# Reshaping a nanobody against Pseudomonas Immunity protein 50

The nanobody covers a surface of Pseudomonas Immunity protein 50 where strands, loops and short helical stretches meet, mixing aromatic, aliphatic and charged side chains. All structures and binding effects here are computed predictions, not experimental findings.

Target sequence: MKHWNELDGSIFLSKIFSYPVEIGKIALFSFTIENDQPSISMDFDIPEFPDNLPEKWKSTEYNMCRTGITCNDIKDLKILNLPVHEVFTVQINRENDYFTFEAISDSASIKFNTKFISITEPTVYINGPDDYYFK

Starting nanobody: QVQLQESGGGLEQPGGSLRLSCATSGVTRPLVLMGWYRQAPGKQRELVATFIGGGSTKYADFVEGRFTISRDNAKNTVYLQMNGLRPEDTAVYYCHASPKLWAPDPGDQYWGQGTQVTVSS

Here is the predicted structure of the unmutated complex.
């Protein structure tokens, strides 16, 4: 089982979470392909929330955590159905000289190989109304 | 392994007060949800109150300002102050915690054994 902490760019994630954060479920916000590198960028929410917040983020109202990945030197991209706003289960596997990426939901999938992968610095925000996940 | 231990339930008269406590131990991941559910006989378990993320709170509508959730991080304990108790508050009250706000796996939900609250008219 792999953690987001194992990716390049994870220093800040490792500071704001006192425990390793498992790679698992994401709520996909955006997915961007740049064809001429080629590269993929993804922004998504994770269901975990930081327990060691920086001083500037101290607010009783923050309830969501967003992060993302940047992937460079993409090969074998396959997208099944339009990846609309929904929950995906992510798996990332390290091969000898590249990574395999899979995100699978009930209705869609995103699969590719990438030579480089890094995590973006997480942010926190308010999803209002605050009972969004308790309807 | 994560353990949640409730205390403070009991028998009370209408209009009375109780304070429930839930001590946590064995936490290996940051908890994003920490709070209280209840289940009356023949009814489904329902949210009472919970902390969310950095300290946001959510109360069920039936609480109507009568209950207050609080925490003591030094003791790893969450509390439910229950005032203005009514017979319909009679239920088993469960402490609940999760490291995930949404889409939890079965092993991502932690429950106490429950404490009985009885409000007799």
């Amino acid at each position: 089982m792999k953690h987001w902490n194992e990716l390049d760019g994870s220093i800040f994630l490792s500071k704001i979470f006192s425990y390793p954060v498992e790679i698992g479920k994401i709520a996909l916000f955006s997915f961007t392909i740049e064809n001429d590198q080629p590269s993929i960028s993804m922004d998504f929410d994770i269901p975990e929330f930081p327990d060691n917040l920086p001083e500037k983020w101290k607010s009783t109202e923050y309830n969501m955590c967003r992060t993302g990945i940047t992937c460079n030197d993409i090969k074998d991209l396959k997208i099944l159905n339009l990846p609309v706003h929904e929950v995906f289960t992510v798996q990332i596997n390290r091969e000898n000289d590249y990574f395999t990426f899979e995100a699978i939901s009930d209705s869609a999938s995103i699969k590719f190989n990438t030579k480089f992968i890094s995590i973006t610095e997480p942010t926190v925000y308010i999803n209002g109304p605050d009972d969004y996940y308790f309807k | 392994q994560v353990q949640l231990q409730e205390s403070g339930g009991g028998l009370e008269q209408p209009g009375g007060s109780l304070r429930l406590s839930c001590a946590t131990s064995g936490v290996t991941r940051p908890l994003v949800l920490m709070g209280w559910y209840r289940q009356a006989p023949g009814k489904q378990r329902e949210l009472v109150a919970t902390f969310i993320g950095g300290g946001s709170t959510k109360y069920a509508d039936f609480v109507e300002g009568r209950f207050t959730i609080s925490r003591d991080n030094a003791k790893n304990t969450v509390y439910l102050q229950m005032n203005g108790l009514r017979p319909e508050d009679t239920a088993v009250y469960y402490c609940h915690a999760s490291p995930k706000l949404w889409a939890p796996d079965p092993g991502d939900q932690y429950w106490g054994q429950g404490t009985q609250v009885t409000v007799s008219s």

Numbering is sequential along each chain rather than by an antibody scheme. Each round alters the baseline, the best design so far, which stays in place unless a variant improves on it.

## Round 1: K100L/A103Q

Is the K100L/A103Q variant predicted to be a poorer binder than the baseline? No, an equivalent one. In CDR3, Leu100 keeps lysine's packing on the target's Pro47 and adds Glu48, while Gln103 only grazes the target's Lys25, which alanine packs against. Gain and loss may cancel, and neither replacement is kept.

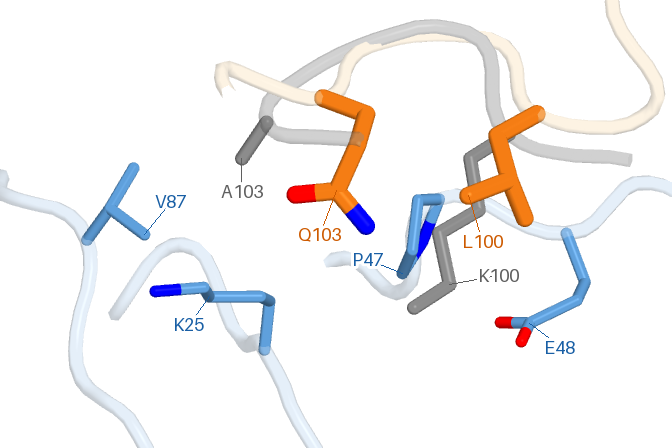
K100L/A103Q, with old side chains in gray, new ones in orange, and the target's Lys25, Pro47, Glu48 and Val87 in blue. These views use one predicted model apiece and draw its polar contacts as dashes; the discussion ignores those that don't recur across predictions.

## Round 2: A103L

A103L leaves predicted binding about the same: true or false? False; the variant binds worse, and is dropped. Alanine rests against the target's Lys25, but with leucine the binder cannot be placed reliably, so contacts offer no explanation.

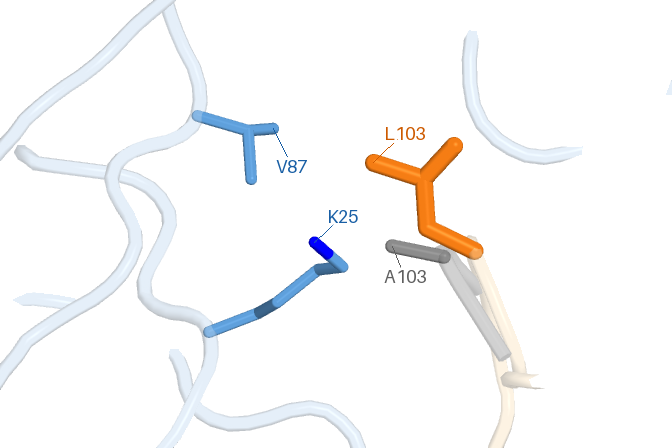
A103L with the target's Lys25 and Val87.

## Round 3: T50L

If T50L goes into the binder, is the modelled complex more or less stable? More stable. In CDR2, Thr50 hardly reaches the target's Phe134, whereas leucine packs on its Tyr133. The binder's Leu33 and Ile52 lose Phe134, and its Leu101 gains packing on Pro47. A larger nonpolar side chain plausibly suits this aromatic patch, and T50L joins the baseline.

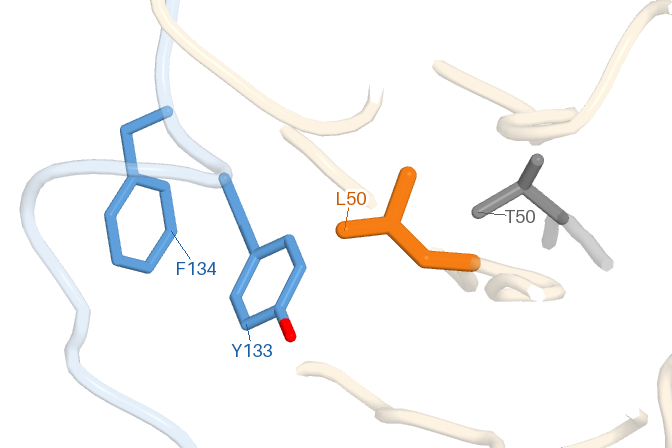
T50L with the target's Tyr133 and Phe134.

## Round 4: L101V/A103D

Is L101V/A103D expected to bind more poorly than the baseline? No, it binds better. Val101 retains leucine's backbone hydrogen bond and packing with the target's Pro47, but gives up Phe49. Asp103 keeps alanine's backbone hydrogen bond to the target's Lys25 and adds packing and a salt bridge there, while the binder's Trp102 gains Met64. Charge pairing is an appealing explanation, though neither replacement is tested alone. Both carry forward.

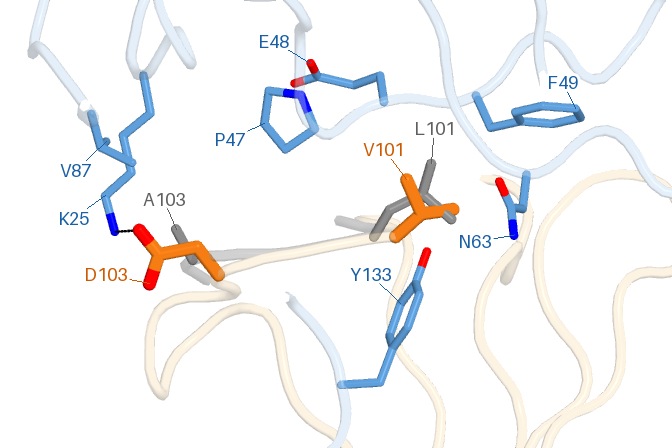
L101V/A103D with target residues including Lys25, Pro47 and Phe49.

## Round 5: P99N

Suppose someone claims that P99N and the baseline bind about equally in the model. Is that true? It is. Pro99 in CDR3 only brushes the target's Tyr19, Pro47 and Glu48, and asparagine brushes the last two. The binder's Lys100 loses its salt bridge to Glu48 at no evident cost. Proline stays.

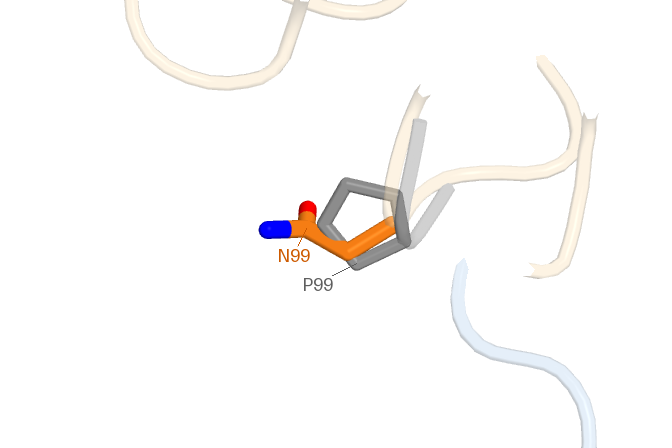
P99N, with no target residue close enough to be drawn.

## Round 6: P99R

Would P99R make the predicted complex more or less stable? It is about equally stable. Of proline's faint contacts, arginine retains only the target's Pro47, and its charge finds no partner. Position 99 seems peripheral, and the baseline stands.

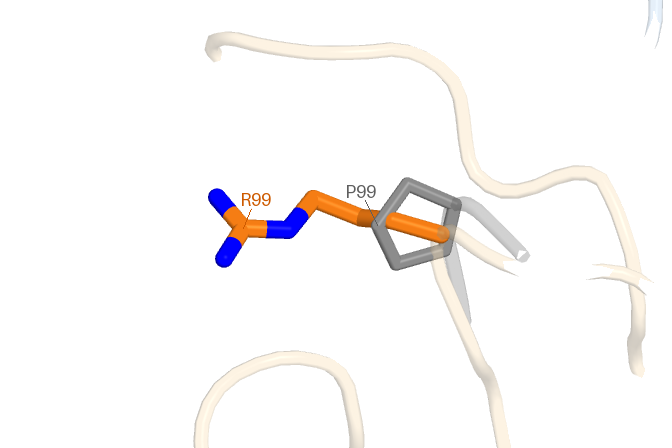
P99R, with no target residue near enough to appear.

## Round 7: K58R

Does K58R give a poorer predicted binder? No, an equivalent one. Like the lysine it replaces in CDR2, arginine packs on the target's Phe134, and it adds a hydrogen bond to the backbone of Asn127. The binder's Lys100 loses its salt bridge to Glu48, however. The extra bond brings no net benefit, so lysine remains.

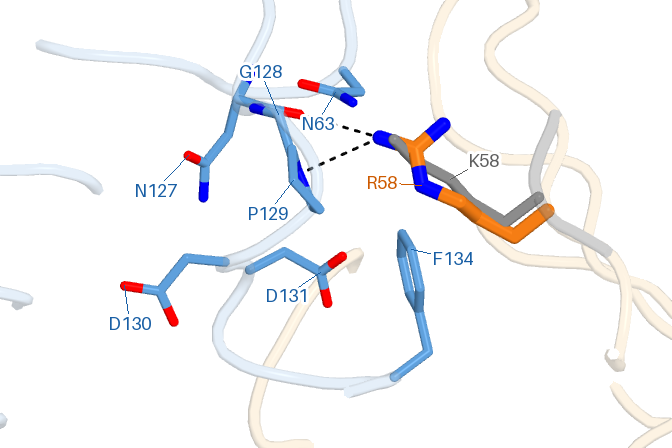
K58R with target residues including Asn127 and Phe134.

## Round 8: G53N/D103P

True or false: G53N/D103P and the baseline are predicted to bind about equally? False; the variant binds far worse. Pro103 packs on the target's Tyr132 and Tyr133 but, lacking both a charge and a backbone NH, forfeits aspartate's bonds to Lys25. Asn53, like glycine, makes only glancing contacts, while its CDR2 neighbors Gly54 and Ser56 lose hydrogen bonds to the target's Tyr62 and Asn63. Either replacement could be responsible, and both are discarded.

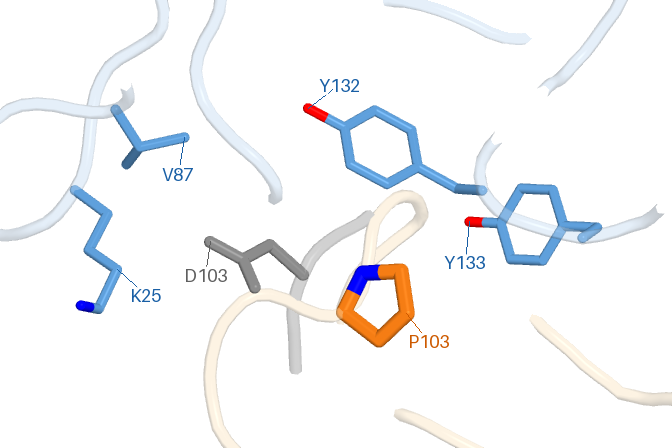
D103P with the target's Lys25, Val87, Tyr132 and Tyr133.

## Round 9: Y59E

With Y59E, is the computed complex more or less stable? About equally stable. Tyr59 in CDR2 has no lasting contact with the target, and glutamate merely skims its Phe134. The binder's Leu47, Lys58 and Ala60 gain packing on the target's Tyr133 or Phe134, without a net advantage. Tyrosine is retained.

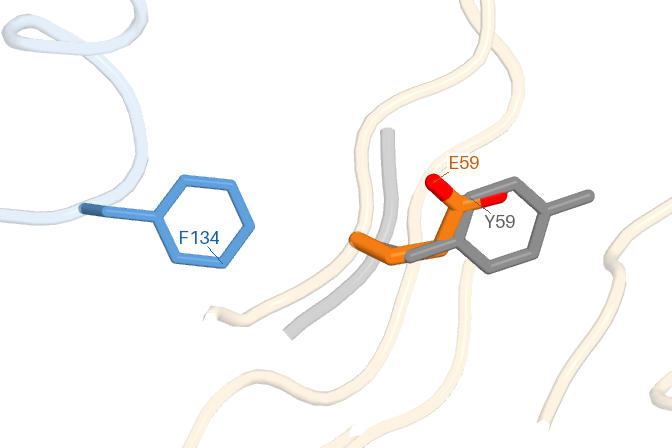
Y59E with the target's Phe134.

## Round 10: G55Y/W102F

Is G55Y/W102F a poorer binder than the baseline in the model? Yes, far poorer. Trp102 nestles among the target's Lys25, Ile26, Ala27, Asp45, Ile46, Pro47, Met64, Val87 and Tyr132, and hydrogen-bonds to the Ile46 backbone. Phenylalanine fills much the same site but has no ring NH, and that bond disappears. Tyr55, like glycine, scarcely meets the target's Glu61, and the binder's Ser56 and Lys100 lose their bonds to Asn63 and Glu48. The blame cannot be divided, and neither replacement is kept.

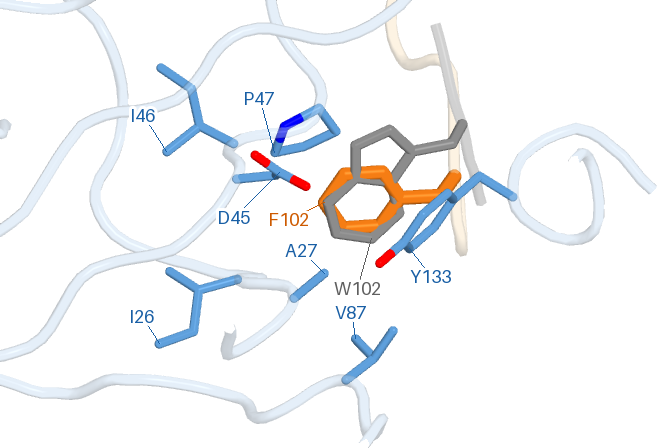
W102F with target residues including Ala27, Ile46, Pro47 and Val87.

## Round 11: G54D

Does the claim that G54D leaves predicted binding unchanged hold? No; the variant binds far worse. Gly54 in CDR2 makes a backbone-to-backbone hydrogen bond with the target's Tyr62, whereas aspartate packs on the target's Lys58. The binder shifts, its Ser56 leaving Asn63 and its Lys100 losing the Glu48 salt bridge. A negative charge may sit poorly near the target's Asp51 and the nonpolar Phe49 and Leu53. The variant is set aside.

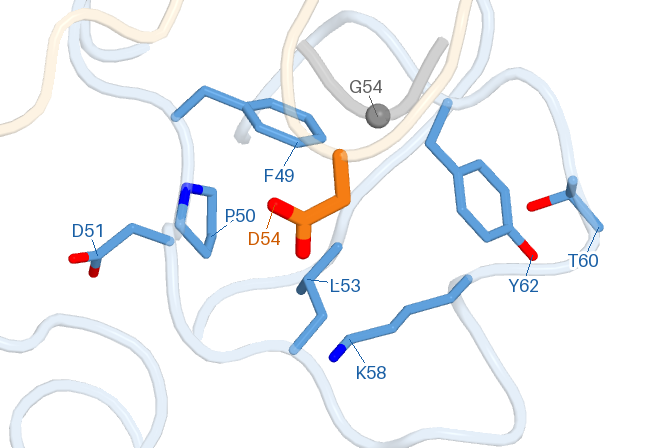
G54D with target residues including Phe49, Asp51, Lys58 and Tyr62.

## Round 12: W102T

If W102T goes in, is the predicted complex more or less stable? Far less stable, so tryptophan stays. Its broad packing and its hydrogen bond to the target's Ile46 give way to a complex with no dependable arrangement. Threonine is probably too small for the site, suggesting that Trp102 anchors CDR3.

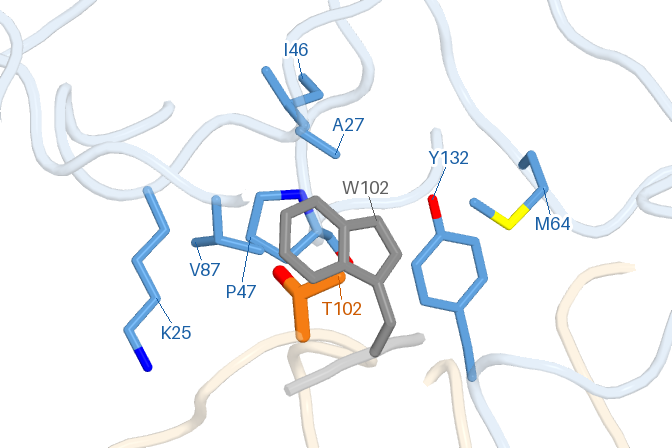
W102T laid onto the baseline's pose, with target residues including Lys25, Ile46, Met64 and Val87.

## Round 13: G53A

Is G53A expected to be a poorer binder? Yes, and it is dropped. Gly53 lies lightly against the target's Phe49, Tyr62 and Asn63. Alanine packs on Phe49, but the binder's Ser56 loses its hydrogen bond to Asn63 and its Lys100 leaves Glu48. This part of CDR2 may need glycine's compactness or backbone freedom, which would also fit round 8.

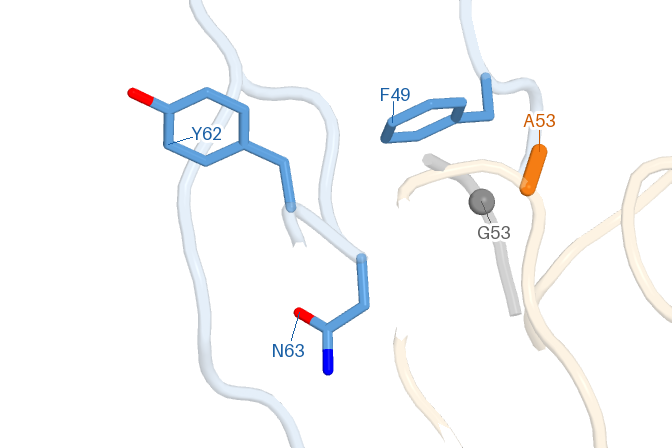
G53A with the target's Phe49, Tyr62 and Asn63.

## Round 14: G54W

G54W and the baseline have about the same predicted affinity: true or false? False; the variant binds better. Tryptophan trades glycine's hydrogen bond with the target's Tyr62 for packing on Phe49, Asp51 and Leu53 and a hydrogen bond to the Pro50 backbone. The binder's Ser56 moves from Asn63 to Glu61, and its Val101 loses packing on Pro47. Aspartate also loses the Tyr62 bond, so the difference likely lies in how well a broad, uncharged ring covers this target loop. G54W enters the baseline.

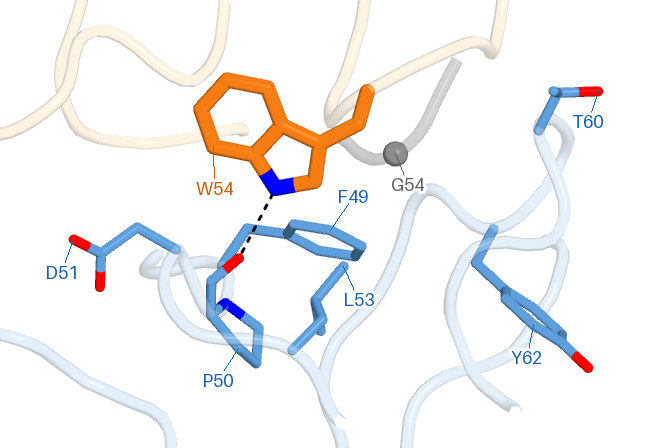
G54W with target residues including Phe49, Pro50, Asp51 and Leu53.

## Round 15: G55N

Would G55N make the modelled complex more or less stable? More stable. Gly55 is only just in reach of the target's Thr60 and Glu61, while asparagine hydrogen-bonds to the backbones of the target's Lys58 and Thr60 and packs on Glu61. The binder's Ser56 regains its bond to Asn63 and its Leu33 gains Tyr133, though Val101 loses Phe49. A small amide seems well matched to this exposed backbone, and G55N carries forward.

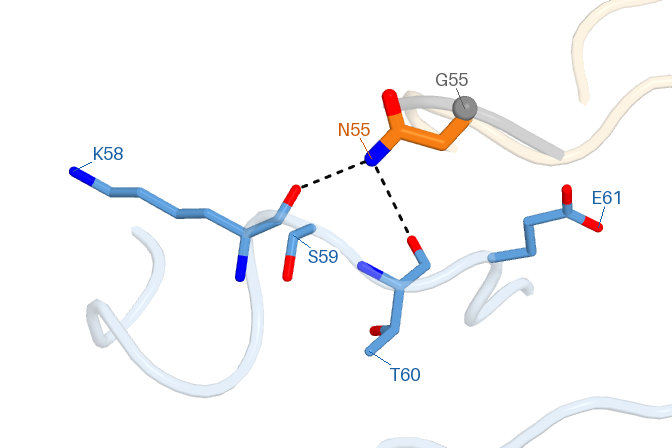
G55N with the target's Lys58, Ser59, Thr60 and Glu61.

## Round 16: W54G/P99R

Is W54G/P99R predicted to bind more poorly than the baseline? Yes, far more poorly. Gly54 recovers the bond to the target's Tyr62 but surrenders tryptophan's hold on Phe49, Pro50, Asp51 and Leu53. The binder's Leu50 and Asn55 also lose packing on Tyr133 and Glu61. Arg99, like proline, hardly engages the target. Since P99R alone is neutral on an earlier baseline, losing tryptophan is the likelier cause. Neither replacement is adopted.

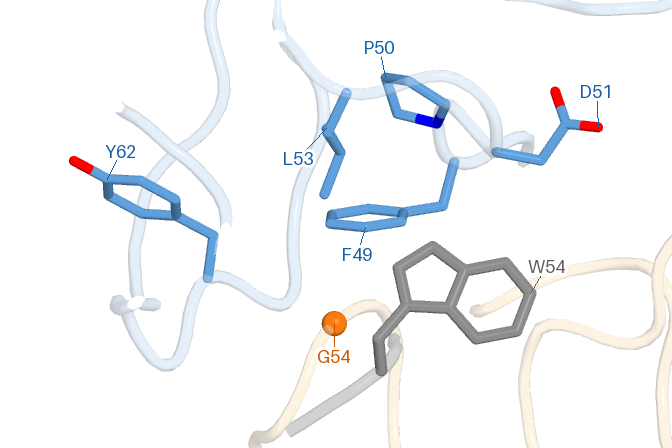
W54G with the target's Phe49, Pro50, Asp51, Leu53 and Tyr62.

## Round 17: L33I/S56Y

Is it true that L33I/S56Y binds about as well as the baseline in the model? No; it binds far worse. In CDR1, Leu33 packs on the target's Tyr133, but isoleucine finds no stable contact. Tyr56 packs on the target's Tyr62 and Asn63, losing serine's Glu61 packing and Asn63 hydrogen bond. The binder's Leu47 and Lys100 also lose packing on Phe134 and Glu48. Either change in shape could be at fault, and the baseline is unchanged.

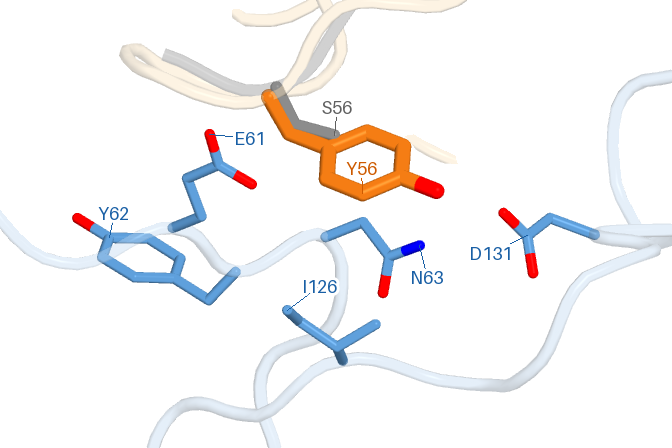
S56Y with target residues including Glu61, Tyr62 and Asn63.

## The resulting design

The best design is that of round 15, carrying T50L/G54W/G55N/L101V/A103D. It is predicted to bind far better than the starting nanobody, with a confidently modelled interface.

Final nanobody: QVQLQESGGGLEQPGGSLRLSCATSGVTRPLVLMGWYRQAPGKQRELVALFIGWNSTKYADFVEGRFTISRDNAKNTVYLQMNGLRPEDTAVYYCHASPKVWDPDPGDQYWGQGTQVTVSS

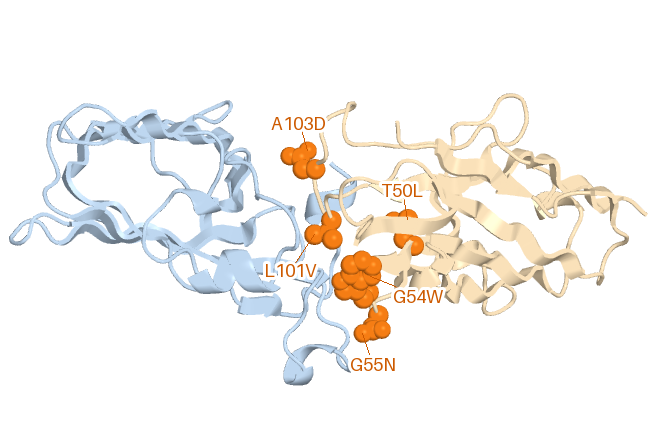
The final complex, with the target in pale blue, the binder in pale orange and side chains that differ from the start as orange spheres.

## What this target wants from a binder

In CDR3, the predictions favor tryptophan at 102, filling the site around the target's Ile46, Met64 and Val87 and hydrogen-bonding to its backbone. Beside it, the binder's Val101 pairs backbones with Pro47, and its Asp103 and Asp105 meet the positive charge of Lys25, although Val101 and Asp103 are supported only as a pair.

In CDR2, they favor leucine at 50 against the target's Tyr133, glycine at 53, a large aromatic side chain at 54 over the loop from Phe49 to Leu53, and a small hydrogen-bonding amide at 55. The binder's Leu33 and Ser56 are safest left alone, while the replacements tried at 58, 59 and 99 make little difference.

The predictions argue against threonine at 102, leucine at 103, aspartate at 54 and even a methyl group at 53. Phe102, Pro103, Asn53, Tyr55, Tyr56 and Ile33 in the binder also deserve caution, though each appears only alongside another replacement.